Substitutions in a nanobody against a Bet v I/major latex protein domain

The target was a Bet v I/Major latex protein domain-containing protein from Pentapetalae.

Target sequence: MALAIQSTEISGDGGAGTISQINFAEGSQVKFIKNRVDELDEKNFWFKYSLIEGDGMMDKLENITYEVKLESTADGGSINKMTSTYHTKGDFVLTEEEIRAGKEKVLAMYKVGEAYLLQNPDAYA

Starting nanobody, numbered sequentially along the chain: QVQLQESGGGLEQPGGSLRLSCATSGVSFSRADLGWYRQAPGKQRELVATFLLPDMVLYADFVEGRFTISRDNAKNTVYLQMNGLRPEDTAVYYCHAERFIDDDDELRDYWGQGTQVTVSS

Structure prediction before any mutation:
């Protein structure tokens, strides 16, 4: 299944408070996602952002917050130390099976956000 | 240890085609997102196309249907077929792998050395 980005709408300067909406082409399983930059510390390669809207979220979720620390490795790679926090709507509780079944989609949506929201810290090294 | 080796870059005319290859070792295609990024001089590295587990593919907006990502599991190789090349596609193209470390809050990223694609203006 292919997701083709059709357009990106950005409100803000890339720092905290920036809202980014990524729209996908007609026929995609996901129509759009919307992210907000919560905090950015470029000096320490640390950032926090939230998936606040989009078809990629599980129906019970209000948002997902990602906190990320990037570290370089000796073999030319990097480590993303990422913590995700799921914020449910109202009194909803996610079952263990729901979390497991949704994990890959949550990671995929993180990857889309990473590609378009967050500067690659390696560009300043 | 994960290793990624790109090949297939070169010089091409506008409207031409190139096929990039990324030979991989130490990475399981069932446990990693594999794809292509590019970086032109003076610009930030940007996504071109990537597999997203379990069964999705993501393309950047500038691709506009011109590029196709594919893979051959038997050869442990990921490809980028680039058609309709434009001068704006001139960049170093990097193979990229990102895998989830089991039961940890860590995703590991690996990059190849890059292969130069130059499209004459």
């Amino acid at each position: 299944m292919a997701l083709a980005i059709q357009s990106t709408e950005i409100s803000g300067d890339g720092g905290a408070g920036t809202i980014s909406q990524i729209n996908f082409a007609e026929g995609s399983q996901v129509k759009f996602i919307k992210n907000r930059v919560d905090e950015l510390d470029e000096k320490n390669f640390w950032f926090k952002y939230s998936l606040i809207e989009g078809d990629g979220m599980m129906d019970k979720l209000e948002n997902i917050t990602y906190e990320v620390k990037l570290e370089s490795t000796a073999d030319g790679g990097s480590i993303n130390k990422m913590t995700s926090t799921y914020h449910t709507k109202g009194d909803f509780v996610l079952t263990e099976e729901e979390i497991r079944a949704g994990k890959e989609k949550v990671l995929a949506m993180y990857k889309v956000g990473e590609a378009y929201l967050l500067q690659n810290p390696d560009a300043y090294a | 240890q994960v290793q990624l080796q790109e090949s297939g870059g070169g010089l091409e005319q506008p409207g031409g085609s190139l096929r990039l290859s990324c030979a991989t070792s130490g990475v399981s295609f069932s446990r990693a997102d594999l794809g292509w990024y590019r970086q032109a001089p003076g610009k930030q590295r940007e996504l071109v196309a990537t597999f997203l587990l379990p069964d999705m593919v993501l393309y950047a907006d500038f691709v506009e249907g011109r590029f196709t990502i594919s893979r051959d599991n038997a050869k442990n190789t990921v490809y980028l077929q680039m058609n309709g090349l434009r001068p704006e596609d001139t960049a170093v193209y990097y193979c990229h792998a990102e895998r989830f470390i089991d039961d940890d809050d860590e995703l590991r990223d690996y990059w190849g050395q890059g292969t130069q694609v130059t499209v004459s203006s």

Every structure and outcome here was predicted by computation, and none was measured in a laboratory.

Trial 1 made two substitutions in the binder's CDR3, E106Y and D109N. Glu106 had rested against target Ile79. Asp109 had hydrogen-bonded to target Ser78 and Asn80 while lying near the acidic Glu114. The pair was predicted to stabilize the complex and became the running best. Tyr106 reached target Lys81 as well as Ile79, and Asn109 kept a backbone bond to Ser78 and the bond to Asn80. Binder Arg108 also gained a salt bridge to target Asp75. Removing a negative charge near Glu114 may have helped, though neither substitution was tested alone.

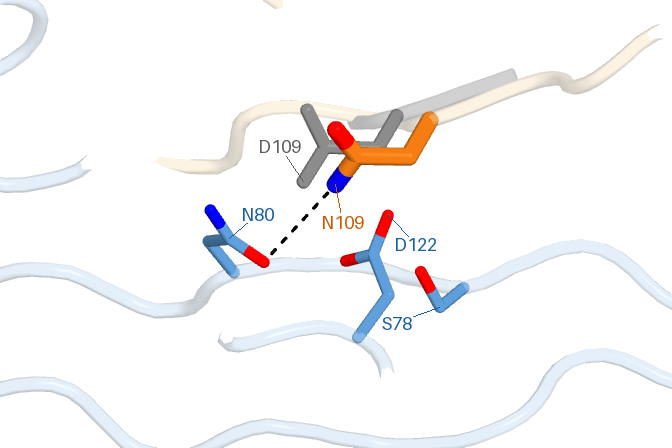
D109N beside target Ser78, Asn80 and Asp122, with the old side chain gray, the new one orange and target residues blue. In every panel, a dashed line is a polar contact in that particular model; some don't hold up in repeat predictions, and the text doesn't count them.

Trial 2 tried P54H in CDR2, where the proline had touched Glu104 on a target helix. The score was essentially unchanged, so the proline stayed. The histidine hydrogen-bonded to Glu104, but other bonds disappeared, including one between the backbones of binder Asp55 and target Met1. The gains and losses probably canceled.

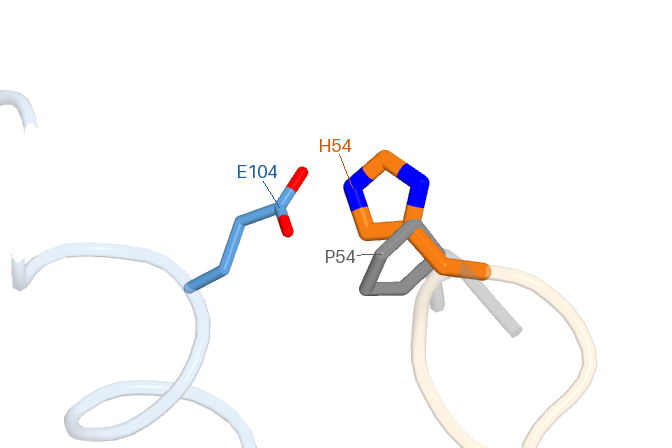
P54H beside target Glu104.

Trial 3 combined D55E, E98G and R108S. Asp55 had paired its backbone with target Met1, Glu98 had hydrogen-bonded to target Asn80, and Arg108 had lain against target Thr73 and Ile79 while bridging to Asp75. The calculation disfavored this design. Glu55 kept the backbone bond, but Gly98 made no lasting contact and Ser108 only grazed the target. Shortening two interacting side chains was the likely cost.

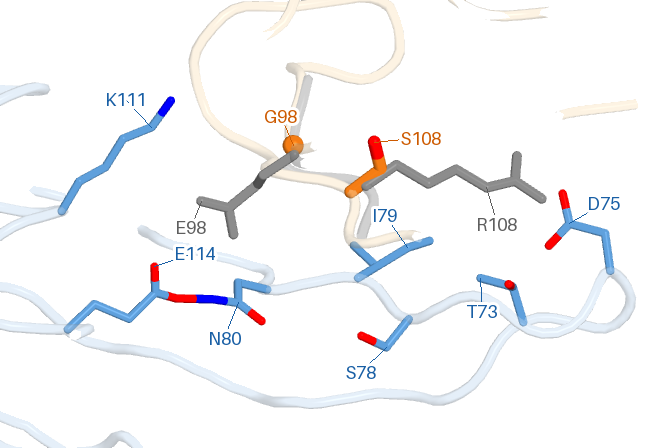
R108S and E98G with target Thr73, Asp75, Ile79, Asn80 and Glu114.

Trial 4 made the single substitution L107S. The binder's Leu107 had paired its backbone with target Asn80 and leaned on target Tyr110. The serine version was superior by the score and was carried forward. It kept the backbone bond and gave up the tyrosine contact, while binder Asp103 gained a salt bridge to target Lys103. A small polar side chain may have suited the neighborhood of target Asn80 and Glu114 better than leucine did.

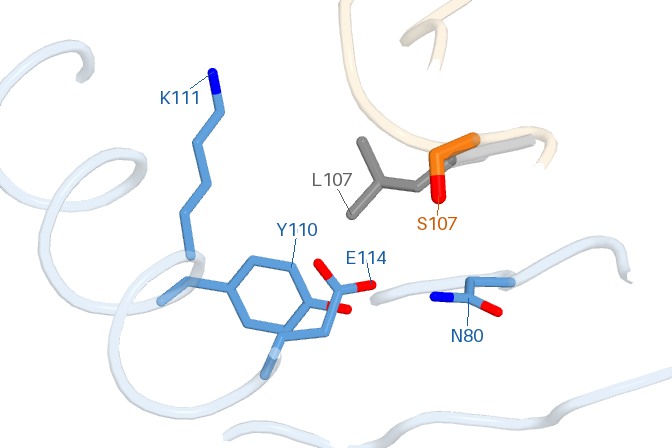
L107S among target Asn80, Tyr110, Lys111 and Glu114.

Trial 5 brought F100Y, D104K and N109L. Phe100 had touched target Tyr110 and Lys111, Asp104 had touched target Leu107, and Asn109 had hydrogen-bonded to target Ser78 and Asn80. The result was expected to be a weaker binder than the running best. Tyr100 retained only Lys111, Lys104 had no steady partner, and Leu109 held its backbone bond but could offer no side-chain hydrogen bonds. The salt bridge to target Lys103 also vanished, perhaps because of the new positive charge nearby.

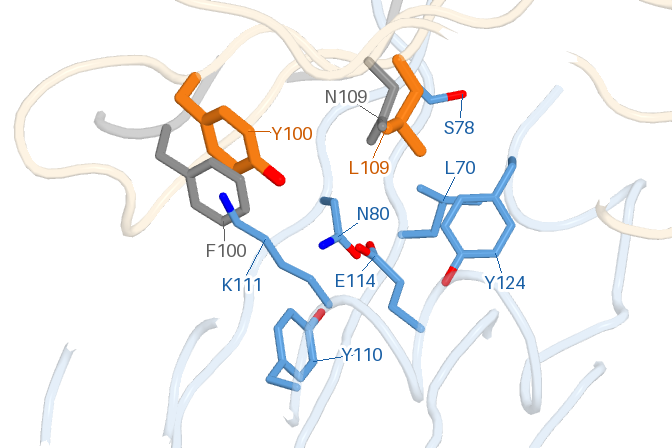
N109L and F100Y with target Ser78, Asn80, Tyr110, Lys111 and Tyr124.

Trial 6 tested L52V, D105Y and R108I. Leu52 had contacted target Lys111, Asp105 had paired its backbone with target Met82, and Arg108 had engaged target Thr73, Asp75 and Ile79. Together the substitutions were predicted to destabilize the complex. Val52 touched target Ala108 and Lys111, and Tyr105 preserved the backbone bond, but Ile108 hardly reached the target. The missing salt bridge was one plausible cause, and losing the aspartate at binder position 105 was another.

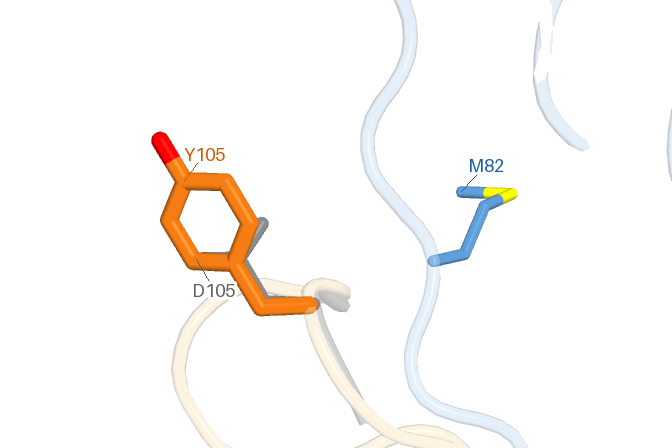
D105Y beside target Met82.

In trial 7, D105N and S107N replaced residues whose backbones had bonded to target Met82 and Asn80, respectively. This design was far inferior by the score. Asn107 held its bond, whereas Asn105 lost its own and merely brushed the strand. Binder Asp104 also came away from target Leu107. That suggested fraying at one end of the pairing between CDR3 and the target strand, although either substitution could have caused it.

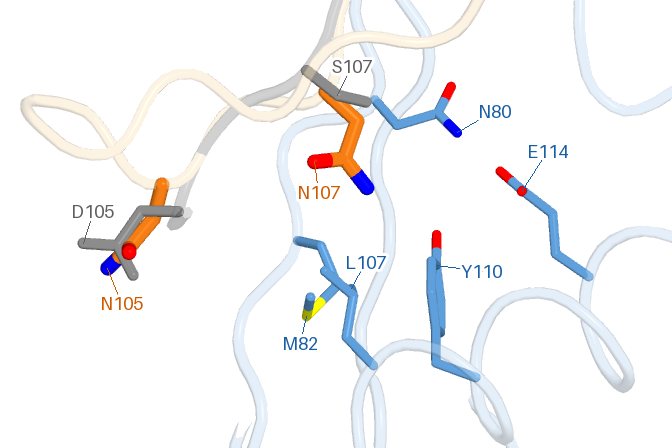
S107N and D105N with target Asn80, Met82, Leu107, Tyr110 and Glu114.

Trial 8 reversed a charge with R99E, at a CDR3 position that had made no persistent contact with the target. The substitution was disfavored by the calculation. Glu99 found no partner either, and the contacts did not explain the result.

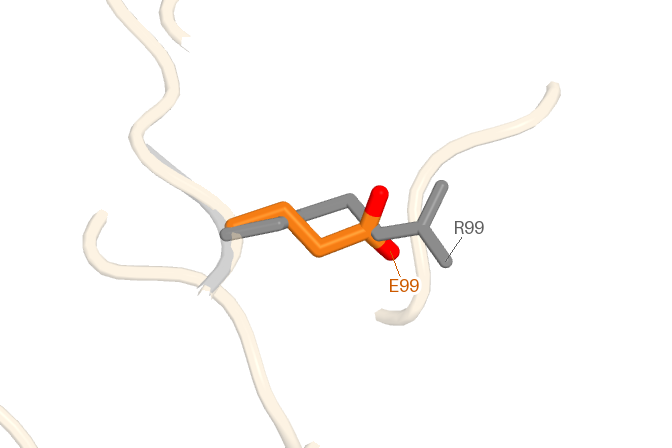
R99E, with no target residue close enough to be drawn.

Trial 9 made R108G alone. The arginine had stretched across target Thr73 and Ile79 and paired its charge with Asp75. A weaker binder was expected from this change. Glycine left only glancing contact with target Ser78 and Ile79, and binder Asp103 lost its salt bridge too. Arginine apparently earned its place by offering both a long surface for packing and a positive tip.

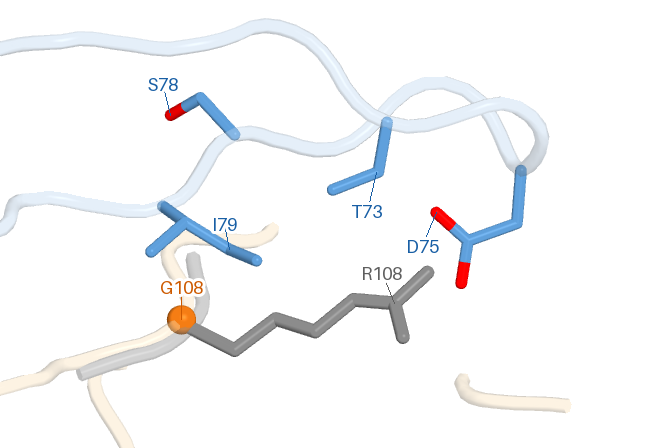
R108G with target Thr73, Asp75, Ser78 and Ile79.

Trial 10 returned to CDR2 with L58V. The leucine had nestled among the target's hydrophobic Leu3, Ile5 and Val112. Valine was predicted to destabilize the complex. It touched only Ile5, and being one carbon smaller, it probably filled this patch less completely.

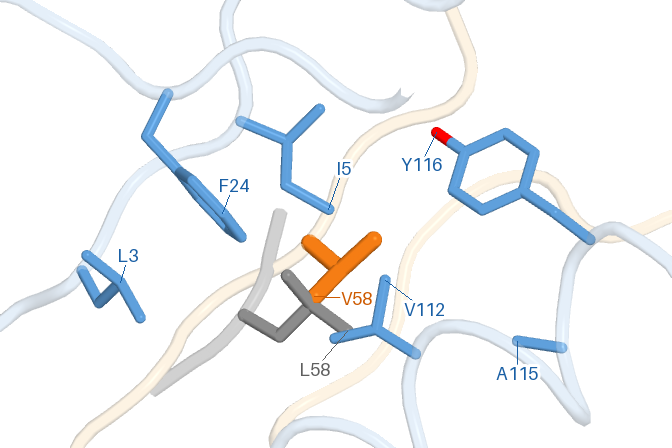
L58V among target Leu3, Ile5, Phe24, Val112, Ala115 and Tyr116.

Trial 11 paired V57L with S107I. Val57 had made backbone bonds to target Met1 and Leu3, and Ser107 to target Asn80. By the score, the pair was inferior to the running best. Those bonds survived, and Leu57 added contact with target Ala2, as did Ile107 with target Tyr110. However, binder Met56, Tyr59 and Asp103 each lost an interaction, so the extra bulk may have shifted both loops.

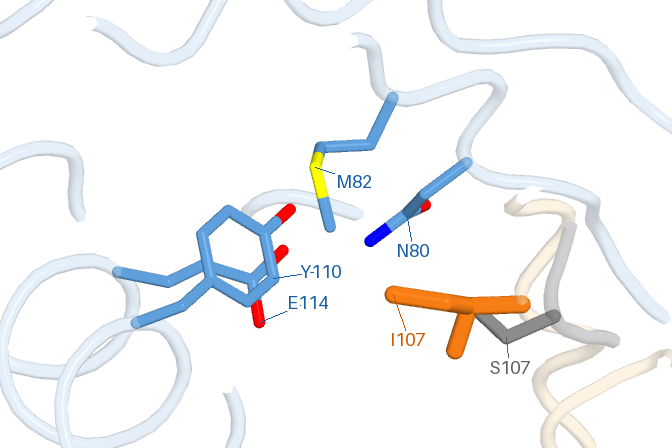
S107I with target Asn80, Met82, Tyr110 and Glu114.

Trial 12 introduced L53Q, S107P and R108Q. The backbone of Leu53 had bonded to target Lys111 and that of Ser107 to target Asn80, while Arg108 had bridged to target Asp75. The calculation strongly disfavored the combination. All of these interactions disappeared, along with the backbone bond from binder Asp105 to target Met82. Proline has no amide hydrogen to donate, so it plausibly broke the strand pairing, though its share of the damage was not isolated.

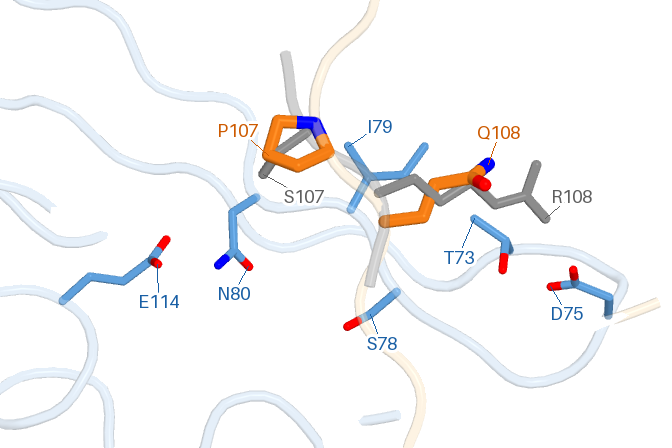
R108Q and S107P with target Thr73, Asp75, Ser78, Ile79 and Asn80.

Trial 13 changed two aromatic residues of CDR3 through F100M and Y106F. Phe100 had sat against target Tyr110 and Lys111, and Tyr106 against target Lys81. The variant was expected to bind more weakly. Phe106 still met Lys81, but Met100 only skimmed Lys111. A flexible methionine may have covered the helix less well than a flat ring, though the lost tyrosine hydroxyl could also have mattered.

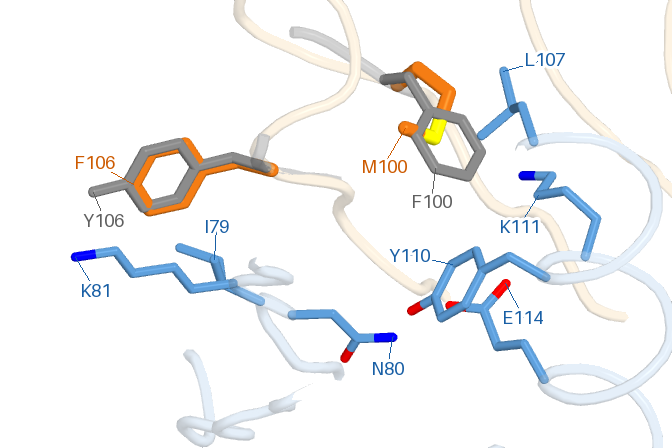
Y106F and F100M with target Ile79, Lys81, Leu107, Tyr110 and Lys111.

Trial 14 lengthened one side chain with D105E, where the aspartate had paired its backbone with target Met82. Glutamate came out inferior by the score. Both the charge and the backbone bond remained, but contacts around target Lys111 rearranged, with binder Asp33 and Phe100 losing their packing there and Glu98 gaining a salt bridge. Aspartate's particular shape may have supported the loop, since charge alone was not enough.

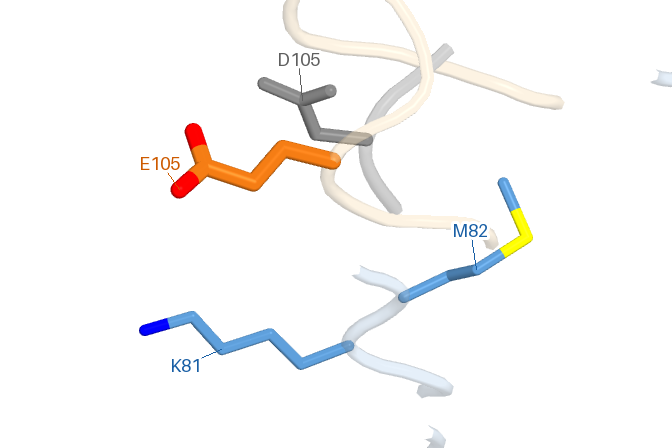
D105E beside target Lys81 and Met82.

Trial 15 made D33E in CDR1, with P54G and V57T in CDR2. Asp33 had formed a salt bridge with target Lys111, Pro54 had touched target Glu104, and Val57 had paired with the backbone of target Met1 and Leu3. The calculation favored this design, and it became the running best. Glu33 and Thr57 preserved the bridge and the backbone bonds, while Gly54 scarcely met Glu104. Binder Leu52 gained contact with target Ala108, binder Met56 with target Glu104, and binder Asp61 bonded to target Tyr116. A more flexible CDR2 may have settled better against the helix, but no single substitution could be credited.

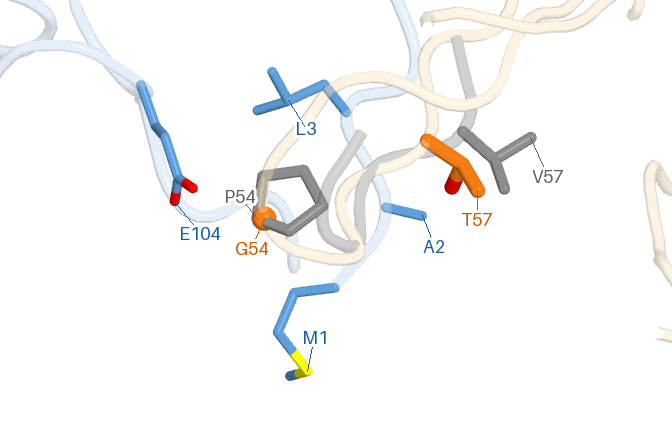
V57T and P54G with target Met1, Ala2, Leu3 and Glu104.

Trial 16 tested S107K and R108Y. Ser107 had by now added a hydrogen bond to its backbone pairing with target Asn80, and Arg108 still bridged to target Asp75. The prediction was a destabilized complex. Lys107 formed a salt bridge with target Glu114, and Tyr108 still covered target Thr73 and Ile79. Yet the serine's extra bond and the Asp75 bridge were gone, as was the bridge from binder Glu33 to target Lys111. The new charge pair apparently could not repay those losses.

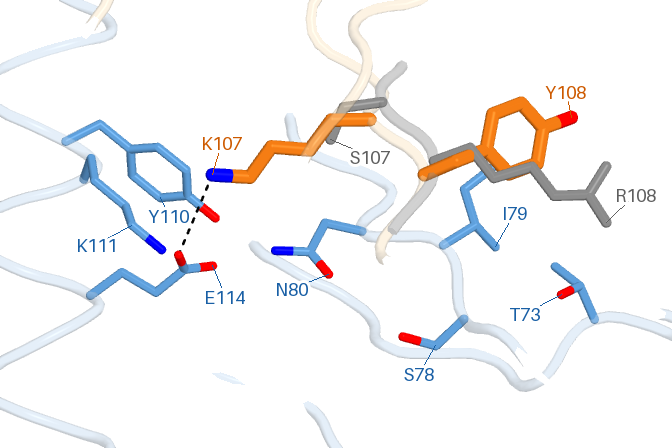
S107K and R108Y with target Thr73, Ile79, Asn80, Tyr110 and Glu114.

Trial 17 combined L58V with Y59S. Leu58 had contacted target Leu3, Ile5 and Val112, while Tyr59 had bonded to the backbone of target Leu3 and Ile5 and lain over Ala4. This design was expected to be a weaker binder. This time valine kept all of leucine's partners, and Ser59 retained the backbone bonds but left Ala4. The smaller side chains probably buried less hydrophobic surface.

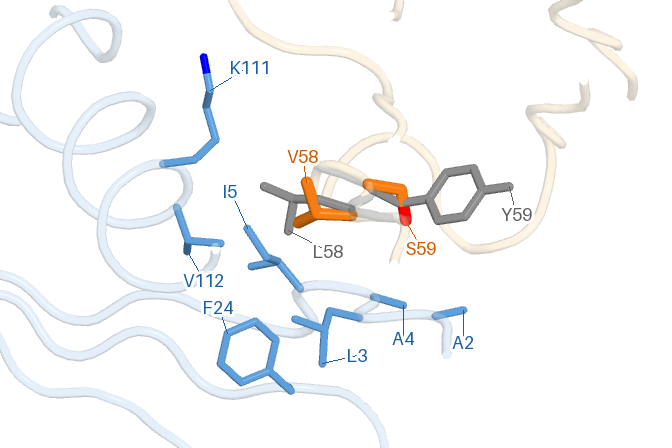
L58V and Y59S with target Leu3, Ala4, Ile5 and Val112.

Trial 18 made G54Y and D104V. Gly54 had only grazed target Glu104, and binder Asp104 had rested against target Lys103 and Leu107. The pair was disfavored by the calculation. Tyr54 made fuller contact with Glu104, but Val104 kept only Leu107. Binder Phe100 also left target Leu107, and binder Asn109 lost its bond to target Asn80. These losses in CDR3 may have outweighed the added contact.

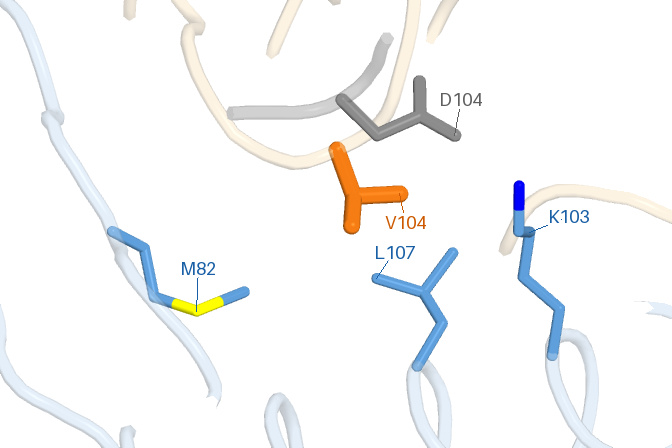
D104V with target Met82, Lys103 and Leu107.

The overall best was the design from trial 15, which carried D33E, P54G, V57T, E106Y, L107S and D109N. It was far superior to the starting nanobody by the score, and its interface was predicted with confidence.

Final sequence: QVQLQESGGGLEQPGGSLRLSCATSGVSFSRAELGWYRQAPGKQRELVATFLLGDMTLYADFVEGRFTISRDNAKNTVYLQMNGLRPEDTAVYYCHAERFIDDDDYSRNYWGQGTQVTVSS

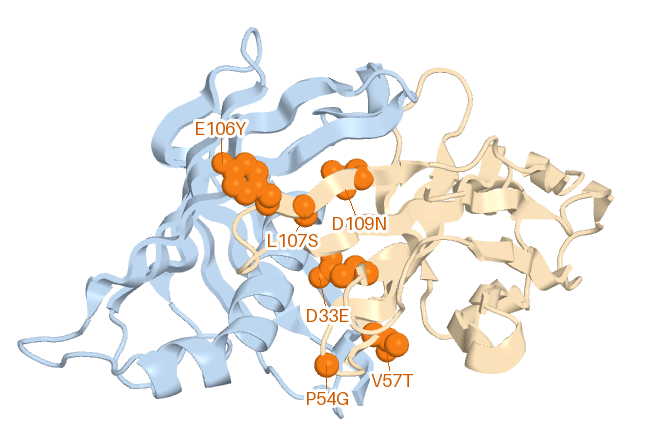
The whole final complex, with the target pale blue, the binder pale orange and the side chains that differ from the start as orange spheres.

So what did this target want from a binder? The predictions favored backbone pairing along two of its strands, with binder Thr57 and Tyr59 against target Met1, Leu3 and Ile5, and binder Asp105, Ser107 and Asn109 against target Met82, Asn80 and Ser78. In CDR2 they favored a full-sized leucine at 58 for the hydrophobic patch, and the best design kept an aromatic ring at 59. In CDR3 they favored aspartate at 105, a small polar serine at 107, and arginine at 108 to reach target Asp75. On the less direct evidence of combined substitutions, they also favored aromatic rings at binder positions 100 and 106, a neutral hydrogen-bonding side chain at 109, and acidic residues at 33 and 98 around target Lys111.

The predictions went against trimming binder Leu58 or Arg108, replacing Asp105 even with glutamate, and reversing the charge of Arg99. Every design that exchanged Ser107 for something larger fared worse, and the steepest predicted losses came when CDR3 gave up backbone bonds to the target strand.